# Substitutions in a minibinder against Nocardia RNA polymerase subunit beta

The target is DNA-directed RNA polymerase subunit beta from Nocardia, possibly a single domain of it.

Target sequence: MSTLDPSGPGSTGATGPESAARISPEAPAGPPGGQLRHGGPAAYTATQESFARCRRYRMENGLYGVVEPTLGRIMLEVGAVGAITVPAALGGRMRARLAAGPPRGPIIGHPRSSRWTFLTDPAAGPGDQAVTAELLRLGASLPLPGTHIVLPSPTDERTGYRVWIDPPDGDFRPGLAEVVAAVRECRINGSAAD

Starting binder sequence: GPYMSFEIKDGGNGELVSLVTFDPKENPDLDVEKITIIFDKKKKYAIKELQFKDKSTGKIEKYKSSDPDFEKALKLMSQIINVNA

Computed backbone of the complex, before any changes:
Amino acid sequence: MSTLDPSGPGSTGATGPESAARISPEAPAGPPGGQLRHGGPAAYTATQESFARCRRYRMENGLYGVVEPTLGRIMLEVGAVGAITVPAALGGRMRARLAAGPPRGPIIGHPRSSRWTFLTDPAAGPGDQAVTAELLRLGASLPLPGTHIVLPSPTDERTGYRVWIDPPDGDFRPGLAEVVAAVRECRINGSAAD
Amino acid sequence: GPYMSFEIKDGGNGELVSLVTFDPKENPDLDVEKITIIFDKKKKYAIKELQFKDKSTGKIEKYKSSDPDFEKALKLMSQIINVNA
Repeated sequence: MSTLDPSGPGSTGATGPESAARISPEAPAGPPGGQLRHGGPAAYTATQESFARCRRYRMENGLYGVVEPTLGRIMLEVGAVGAITVPAALGGRMRARLAAGPPRGPIIGHPRSSRWTFLTDPAAGPGDQAVTAELLRLGASLPLPGTHIVLPSPTDERTGYRVWIDPPDGDFRPGLAEVVAAVRECRINGSAAD
Repeated sequence: GPYMSFEIKDGGNGELVSLVTFDPKENPDLDVEKITIIFDKKKKYAIKELQFKDKSTGKIEKYKSSDPDFEKALKLMSQIINVNA
């Protein structure tokens, strides 16, 4: 869990860490992904489909998500399950590198930002500030423990807002260290800049 | 859906800068327009500062690595980026 403690002394303005935490309910659906939010019969059906999908993720994939009440998003707290999000081009190279044999592990596509998220088991590994900084320098990110990511809902899939590039297969996920190594290897091969 | 982009550029004075920008039309409920991440090249690219630009006021909140709230700011950045991917 994130330690968003109440402000101590210092600059705790309306735009501080506490303010931005309010965004967790929402990636407002752009025109595709959630145009039928709140209140309509289709929004009710979409929310019920999210609950059914969330239950399947729990029961079949060891992904213990929670359906967000406002937008019906399936929110997964990072901890036992980790993640690394990368630009899609790098993700494609990483997928090929990691796919030495089945299963490949789950990969979420984010077409609107051109990014892929690799789900991991948080094996003993860094998950620390240095790895976070390294990934951010590459335009990638590693969600910190206690923060959340969003799993594809059925509405997300229908609209292409979030899709499985590789859906989960049982509860298998590669270790975090293995995926970090893939980032490093595939950045070097794809960058050529250094 | 949310629209987010990364830009990486040399900030001069031994700094590398990552800009994470959110399209306000695609992210109407997000309070943050841009996150700026400043890396110190001399300290193996450790993050030295985070900046959060408020969408409605344009005010920039800055958190230096020496600030007591820096760890909370790192988690906030992480949450915003990964929820809105």

Every structure and binding outcome here is computed; none is measured.

## Trial 1: asparagine 82 to histidine

With asparagine 82 to histidine, the binder is predicted to hold the target more firmly. This helix position keeps its hydrogen bond to target Ser141 and its contact with Pro143, while the ring adds packing against Ser141, Leu142 and Ile149. Histidine plausibly fills more space while staying polar, although the pose also shifts. This variant becomes the baseline.

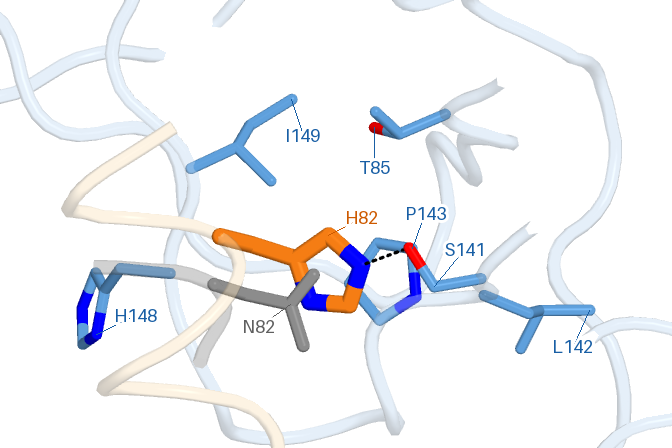
Asparagine 82 (gray) to histidine (orange), with target Ser141, Leu142, Pro143 and Ile149 in blue. Each close-up shows one of several predicted models, with close polar atoms joined by dashes; the text goes by what most predictions agree on, which may be fewer bonds.

## Trial 2: phenylalanine 39 to valine, serine 78 to glutamine

Phenylalanine 39 to valine comes with serine 78 to glutamine, and the predicted verdict is a large loss. On a binder strand, valine loses the ring's contacts with target Ala133 and Leu136. In the binder's helix, glutamine gains a hydrogen bond to the backbone of target Leu142 but gives up one to Thr147. Either change could be responsible, and neither is kept.

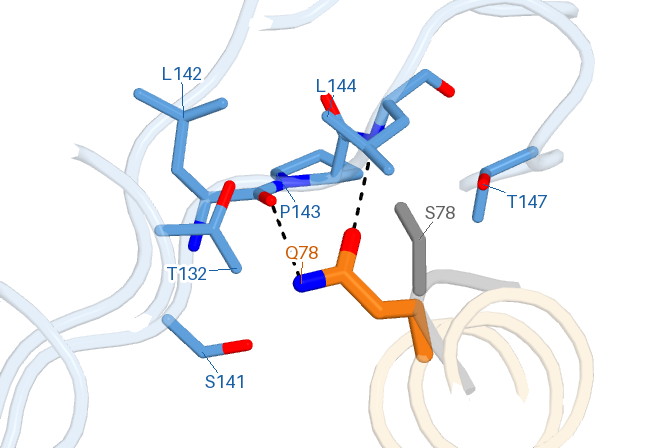
Serine 78 to glutamine, with target Leu142, Pro143, Leu144 and Thr147.

## Trial 3: phenylalanine 6 to isoleucine

As modelled, phenylalanine 6 to isoleucine probably does not alter affinity. Both side chains reach from the binder's first strand to target Arg115, suggesting that a nonaromatic hydrophobic group suffices. The baseline stands.

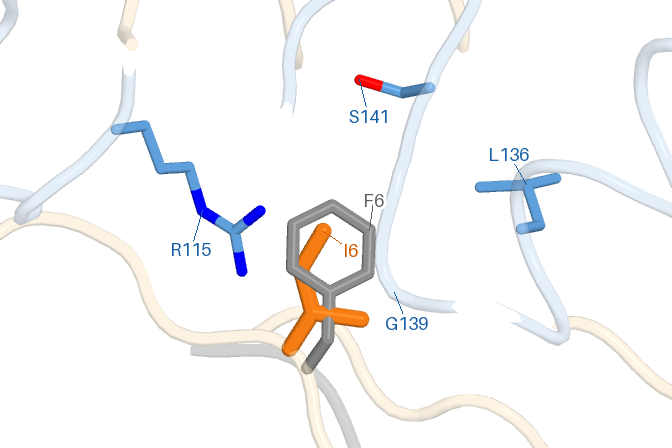
Phenylalanine 6 to isoleucine, with target Arg115 and Gly139.

## Trial 4: alanine 85 to arginine

Relative to the baseline, alanine 85 to arginine is predicted to disfavor complex formation. The binder's last residue leaves target His110 for Tyr161, and its backbone hydrogen bonds to Arg112 and Arg162 as the pose shifts. A long, positive side chain may suit this arginine-rich surface poorly. Alanine stays.

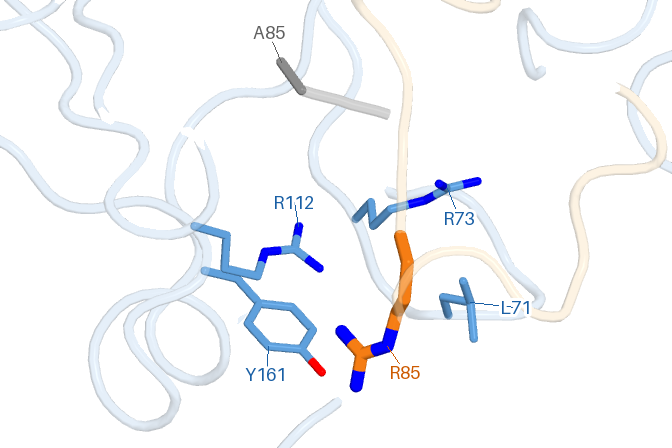
Alanine 85 to arginine, the old binder overlaid on the new pose, with target Arg73, Arg112 and Tyr161.

## Trial 5: glutamine 79 to tyrosine

Glutamine 79 to tyrosine seems to leave predicted affinity intact. This helix position still touches target His148, but loses its hydrogen bonds to that residue and its contact with Thr147. Those interactions may be dispensable, or the ring may compensate. The baseline is unchanged.

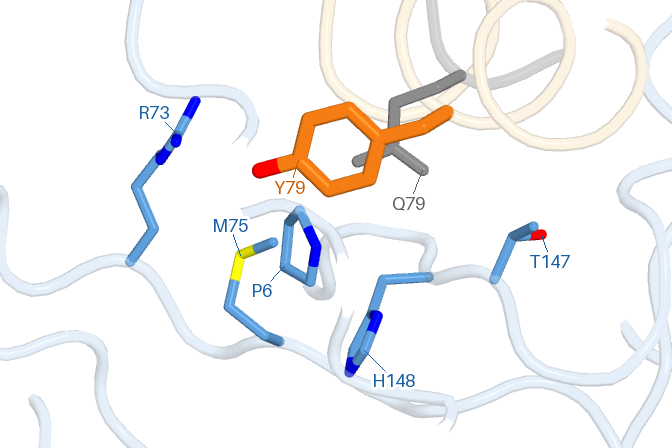
Glutamine 79 to tyrosine, with target Thr147 and His148.

## Trial 6: tyrosine 63 to phenylalanine

With tyrosine 63 to phenylalanine, the binder is expected to hold the target about as firmly. The pose shifts and this strand position loses touch with target Pro17, a contact that apparently contributes little. Tyrosine stays.

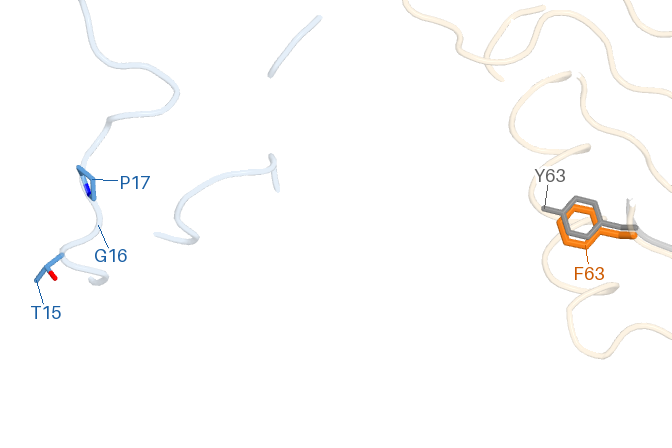
Tyrosine 63 to phenylalanine, with target Thr15, Gly16 and Pro17.

## Trial 7: glutamate 61 to aspartate

For glutamate 61 to aspartate, the computed verdict is neutral. Although the pose moves, neither acid makes a lasting target contact from this strand, which may explain the indifference. The baseline stands.

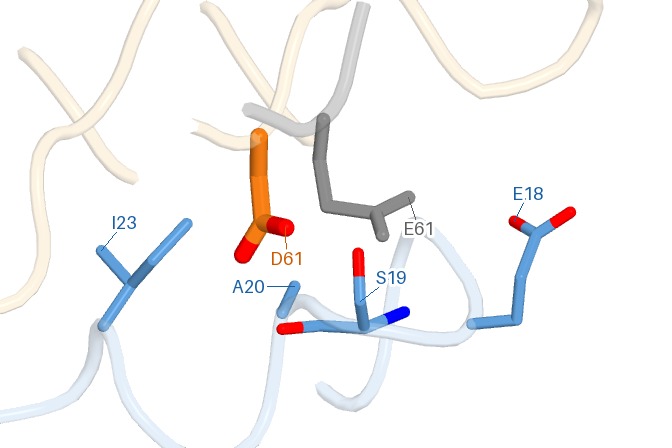
Glutamate 61 to aspartate, with target Glu18, Ser19 and Ala20.

## Trial 8: serine 18 to threonine, leucine 76 to lysine

As modelled, serine 18 to threonine together with leucine 76 to lysine probably boosts affinity. In a shifted pose, the strand residue Thr18 gains a hydrogen bond to the backbone of target Leu136, and binder Phe6 meets target Gly139. Helix position 76 has no consistent target contact before or after. The new bond is a tempting explanation, but neither substitution is tested alone. Both enter the baseline.

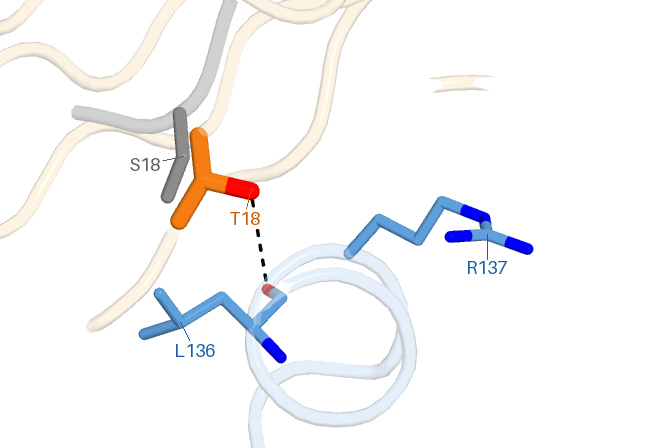
Serine 18 to threonine, with target Leu136 and Arg137.

## Trial 9: lysine 44 to tryptophan

Relative to the baseline, lysine 44 to tryptophan seems to leave predicted complex formation unaffected. Either loop residue only grazes target Arg137, so the large ring presumably finds little to bury against. Lysine stays.

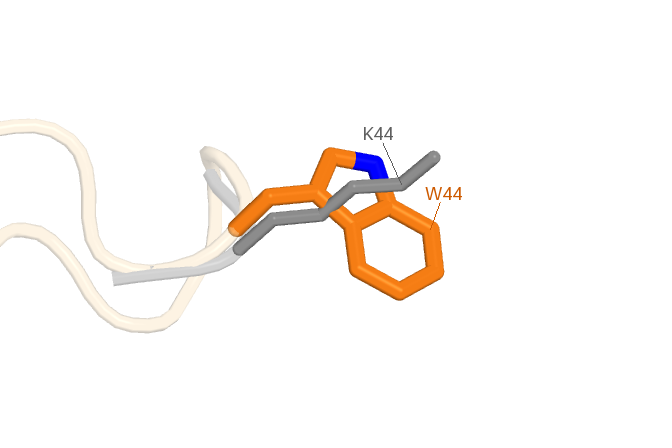
Lysine 44 to tryptophan, with no target residue near enough to draw.

## Trial 10: tyrosine 3 to phenylalanine

Tyrosine 3 to phenylalanine appears to preserve computed affinity. This loop residue still rests against target Arg112 and gains a backbone-to-backbone hydrogen bond with it, while losing Ser113 and Tyr161. The changes may offset each other, and the baseline stands.

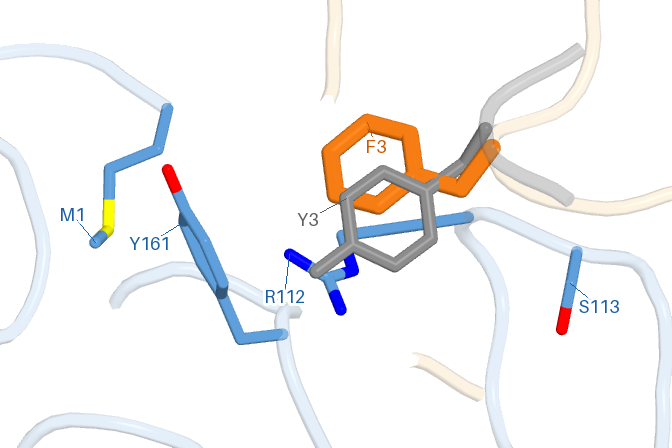
Tyrosine 3 to phenylalanine, with target Arg112, Ser113 and Tyr161.

## Trial 11: alanine 85 to arginine

With alanine 85 to arginine, now on the updated baseline, the binder is predicted to hold the target less firmly. Packing against target His110 gives way to hydrogen bonds with His110, Thr117 and Arg162, and binder Lys75 loses target Thr147. Again, the new bonds may not repay the added bulk and charge. Alanine stays.

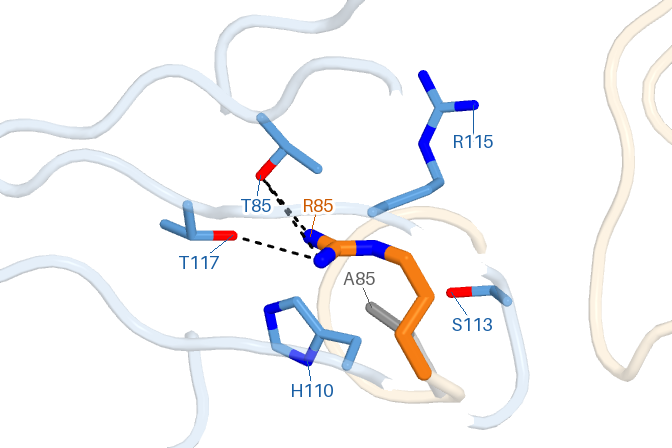
Alanine 85 to arginine, with target His110, Arg115 and Thr117.

## Trial 12: phenylalanine 6 to histidine

For phenylalanine 6 to histidine, the predicted verdict is a loss. Histidine keeps target Gly139 but leaves Arg115 and hydrogen bonds to the backbone of Leu136, while binder Thr18 loses its own bond there. Since isoleucine is tolerated on an earlier baseline, polarity is the likelier problem. Phenylalanine stays.

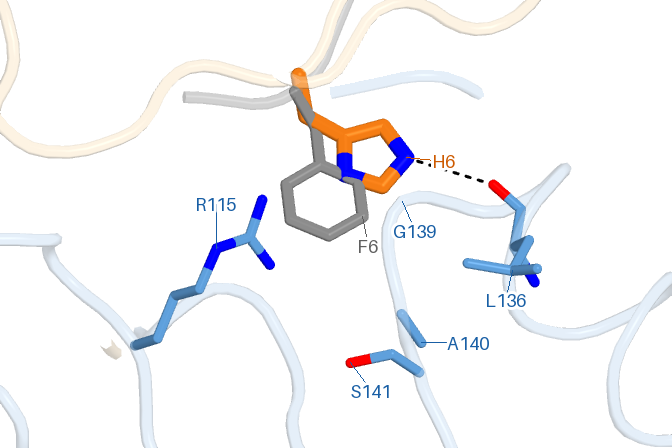
Phenylalanine 6 to histidine, with target Arg115, Leu136 and Gly139.

## Trial 13: tyrosine 3 to alanine

As modelled, tyrosine 3 to alanine probably raises affinity. Alanine keeps target Arg112, bonds to its backbone and gives up Ser113 and Tyr161. Phenylalanine does the same without benefit, so that bond alone is an unlikely explanation. The smaller residue may let other groups settle: binder Asn27 and Gln79 gain hydrogen bonds to target Arg112 and His148, respectively. Alanine joins the baseline.

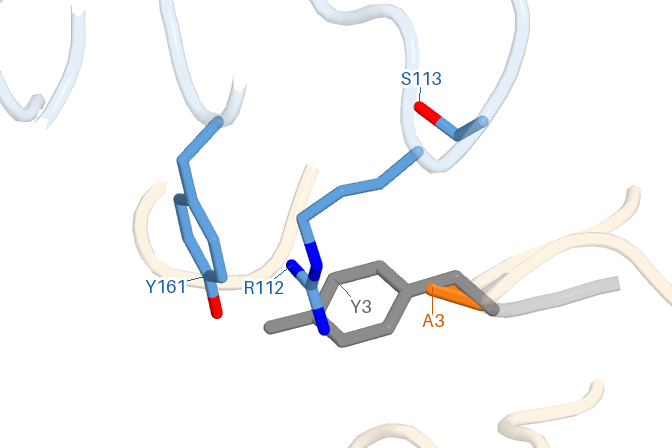
Tyrosine 3 to alanine, with target Arg112, Ser113 and Tyr161.

## Trial 14: phenylalanine 6 to histidine, histidine 82 to phenylalanine

Relative to the baseline, phenylalanine 6 to histidine with histidine 82 to phenylalanine is predicted to strongly disfavor complex formation. Both positions keep their packing, but position 82 can no longer hydrogen bond to target Ser141. Binder Thr18 and Gln79 also lose bonds to target Leu136 and His148. Histidine at position 6 is already unfavorable alone, so the share due to Phe82 is uncertain. Neither is kept.

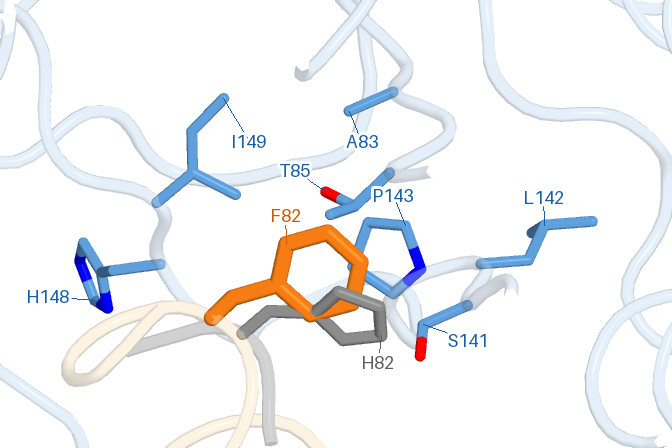
Histidine 82 to phenylalanine, with target Thr85, Ser141, Pro143 and Ile149.

## Trial 15: glutamine 79 to serine, asparagine 84 to tyrosine

Glutamine 79 to serine with asparagine 84 to tyrosine seems to leave predicted affinity intact. Serine only brushes target Thr147 and His148, again suggesting that glutamine's hydrogen bonds are dispensable. Loop position 84 bonds to target Arg112 through its backbone, which tyrosine also supplies. The baseline stands.

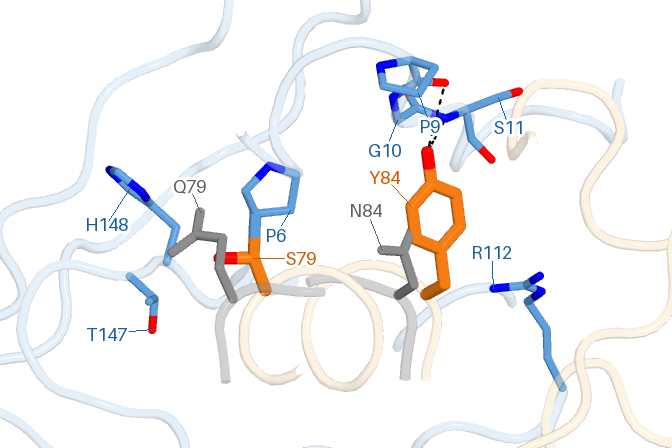
Glutamine 79 to serine and asparagine 84 to tyrosine, with target Arg112, Thr147 and His148.

## Trial 16: isoleucine 81 to histidine, valine 83 to methionine

With isoleucine 81 to histidine and valine 83 to methionine, the binder is predicted to hold the target far less firmly. Histidine rests against target Ser141, which isoleucine only skims, while methionine keeps target Met75 and Val150 but loses His148. Binder Thr18 and Gln79 again lose hydrogen bonds. The new side chains may unseat the helix, but their effects cannot be separated. Neither is kept.

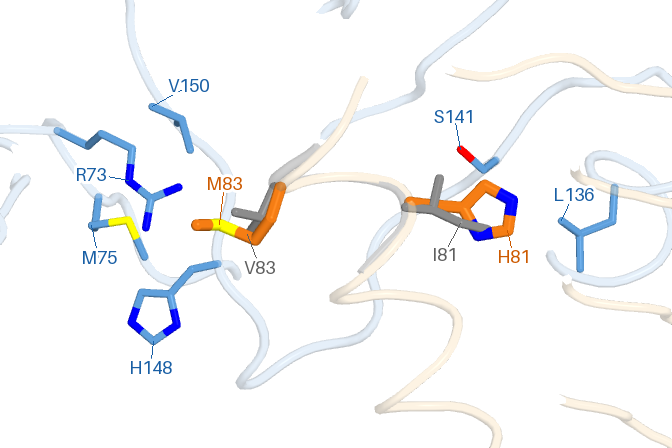
Isoleucine 81 to histidine and valine 83 to methionine, with target Met75, Ser141, His148 and Val150.

## The final design and what the target wants

The best design comes from trial 13 and is predicted to bind far better than the start. It carries tyrosine 3 to alanine, serine 18 to threonine, leucine 76 to lysine and asparagine 82 to histidine.

Final binder sequence: GPAMSFEIKDGGNGELVTLVTFDPKENPDLDVEKITIIFDKKKKYAIKELQFKDKSTGKIEKYKSSDPDFEKALKKMSQIIHVNA

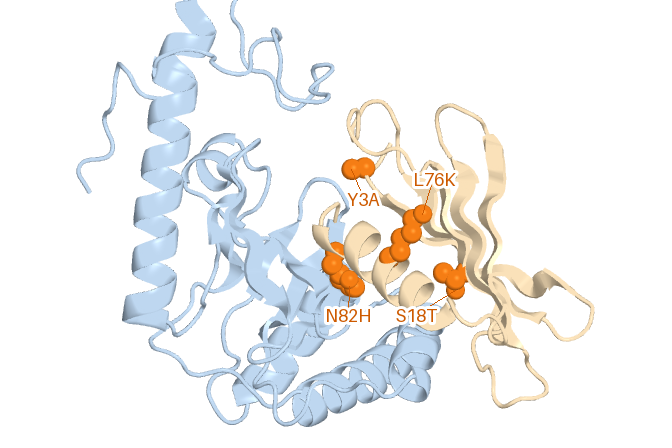
The final complex, target pale blue and binder pale orange, with side chains that differ from the start as orange spheres.

The predictions favor hydrophobic cover for the target helix bearing Ala133, Leu136 and Arg137, supplied by binder Phe39 with Leu16, Ile37, Ile47 and Met77. Nearby, they favor a hydrophobic residue at position 6 and, more tentatively, Thr18 bonded to the backbone of target Leu136. Along the binder's helix, they favor His82, which both packs and hydrogen bonds at target Ser141. Near target His110 and Arg112, small alanines fare best at binder positions 3 and 85.

Binder positions 44, 61, 63, 79 and 84 tolerate the substitutions tried. The predictions argue against arginine at 85 and histidine at 6. On the evidence of paired substitutions only, they also favor keeping the large ring at 39, the small polar serine at 78, and the branched hydrophobic side chains at 81 and 83.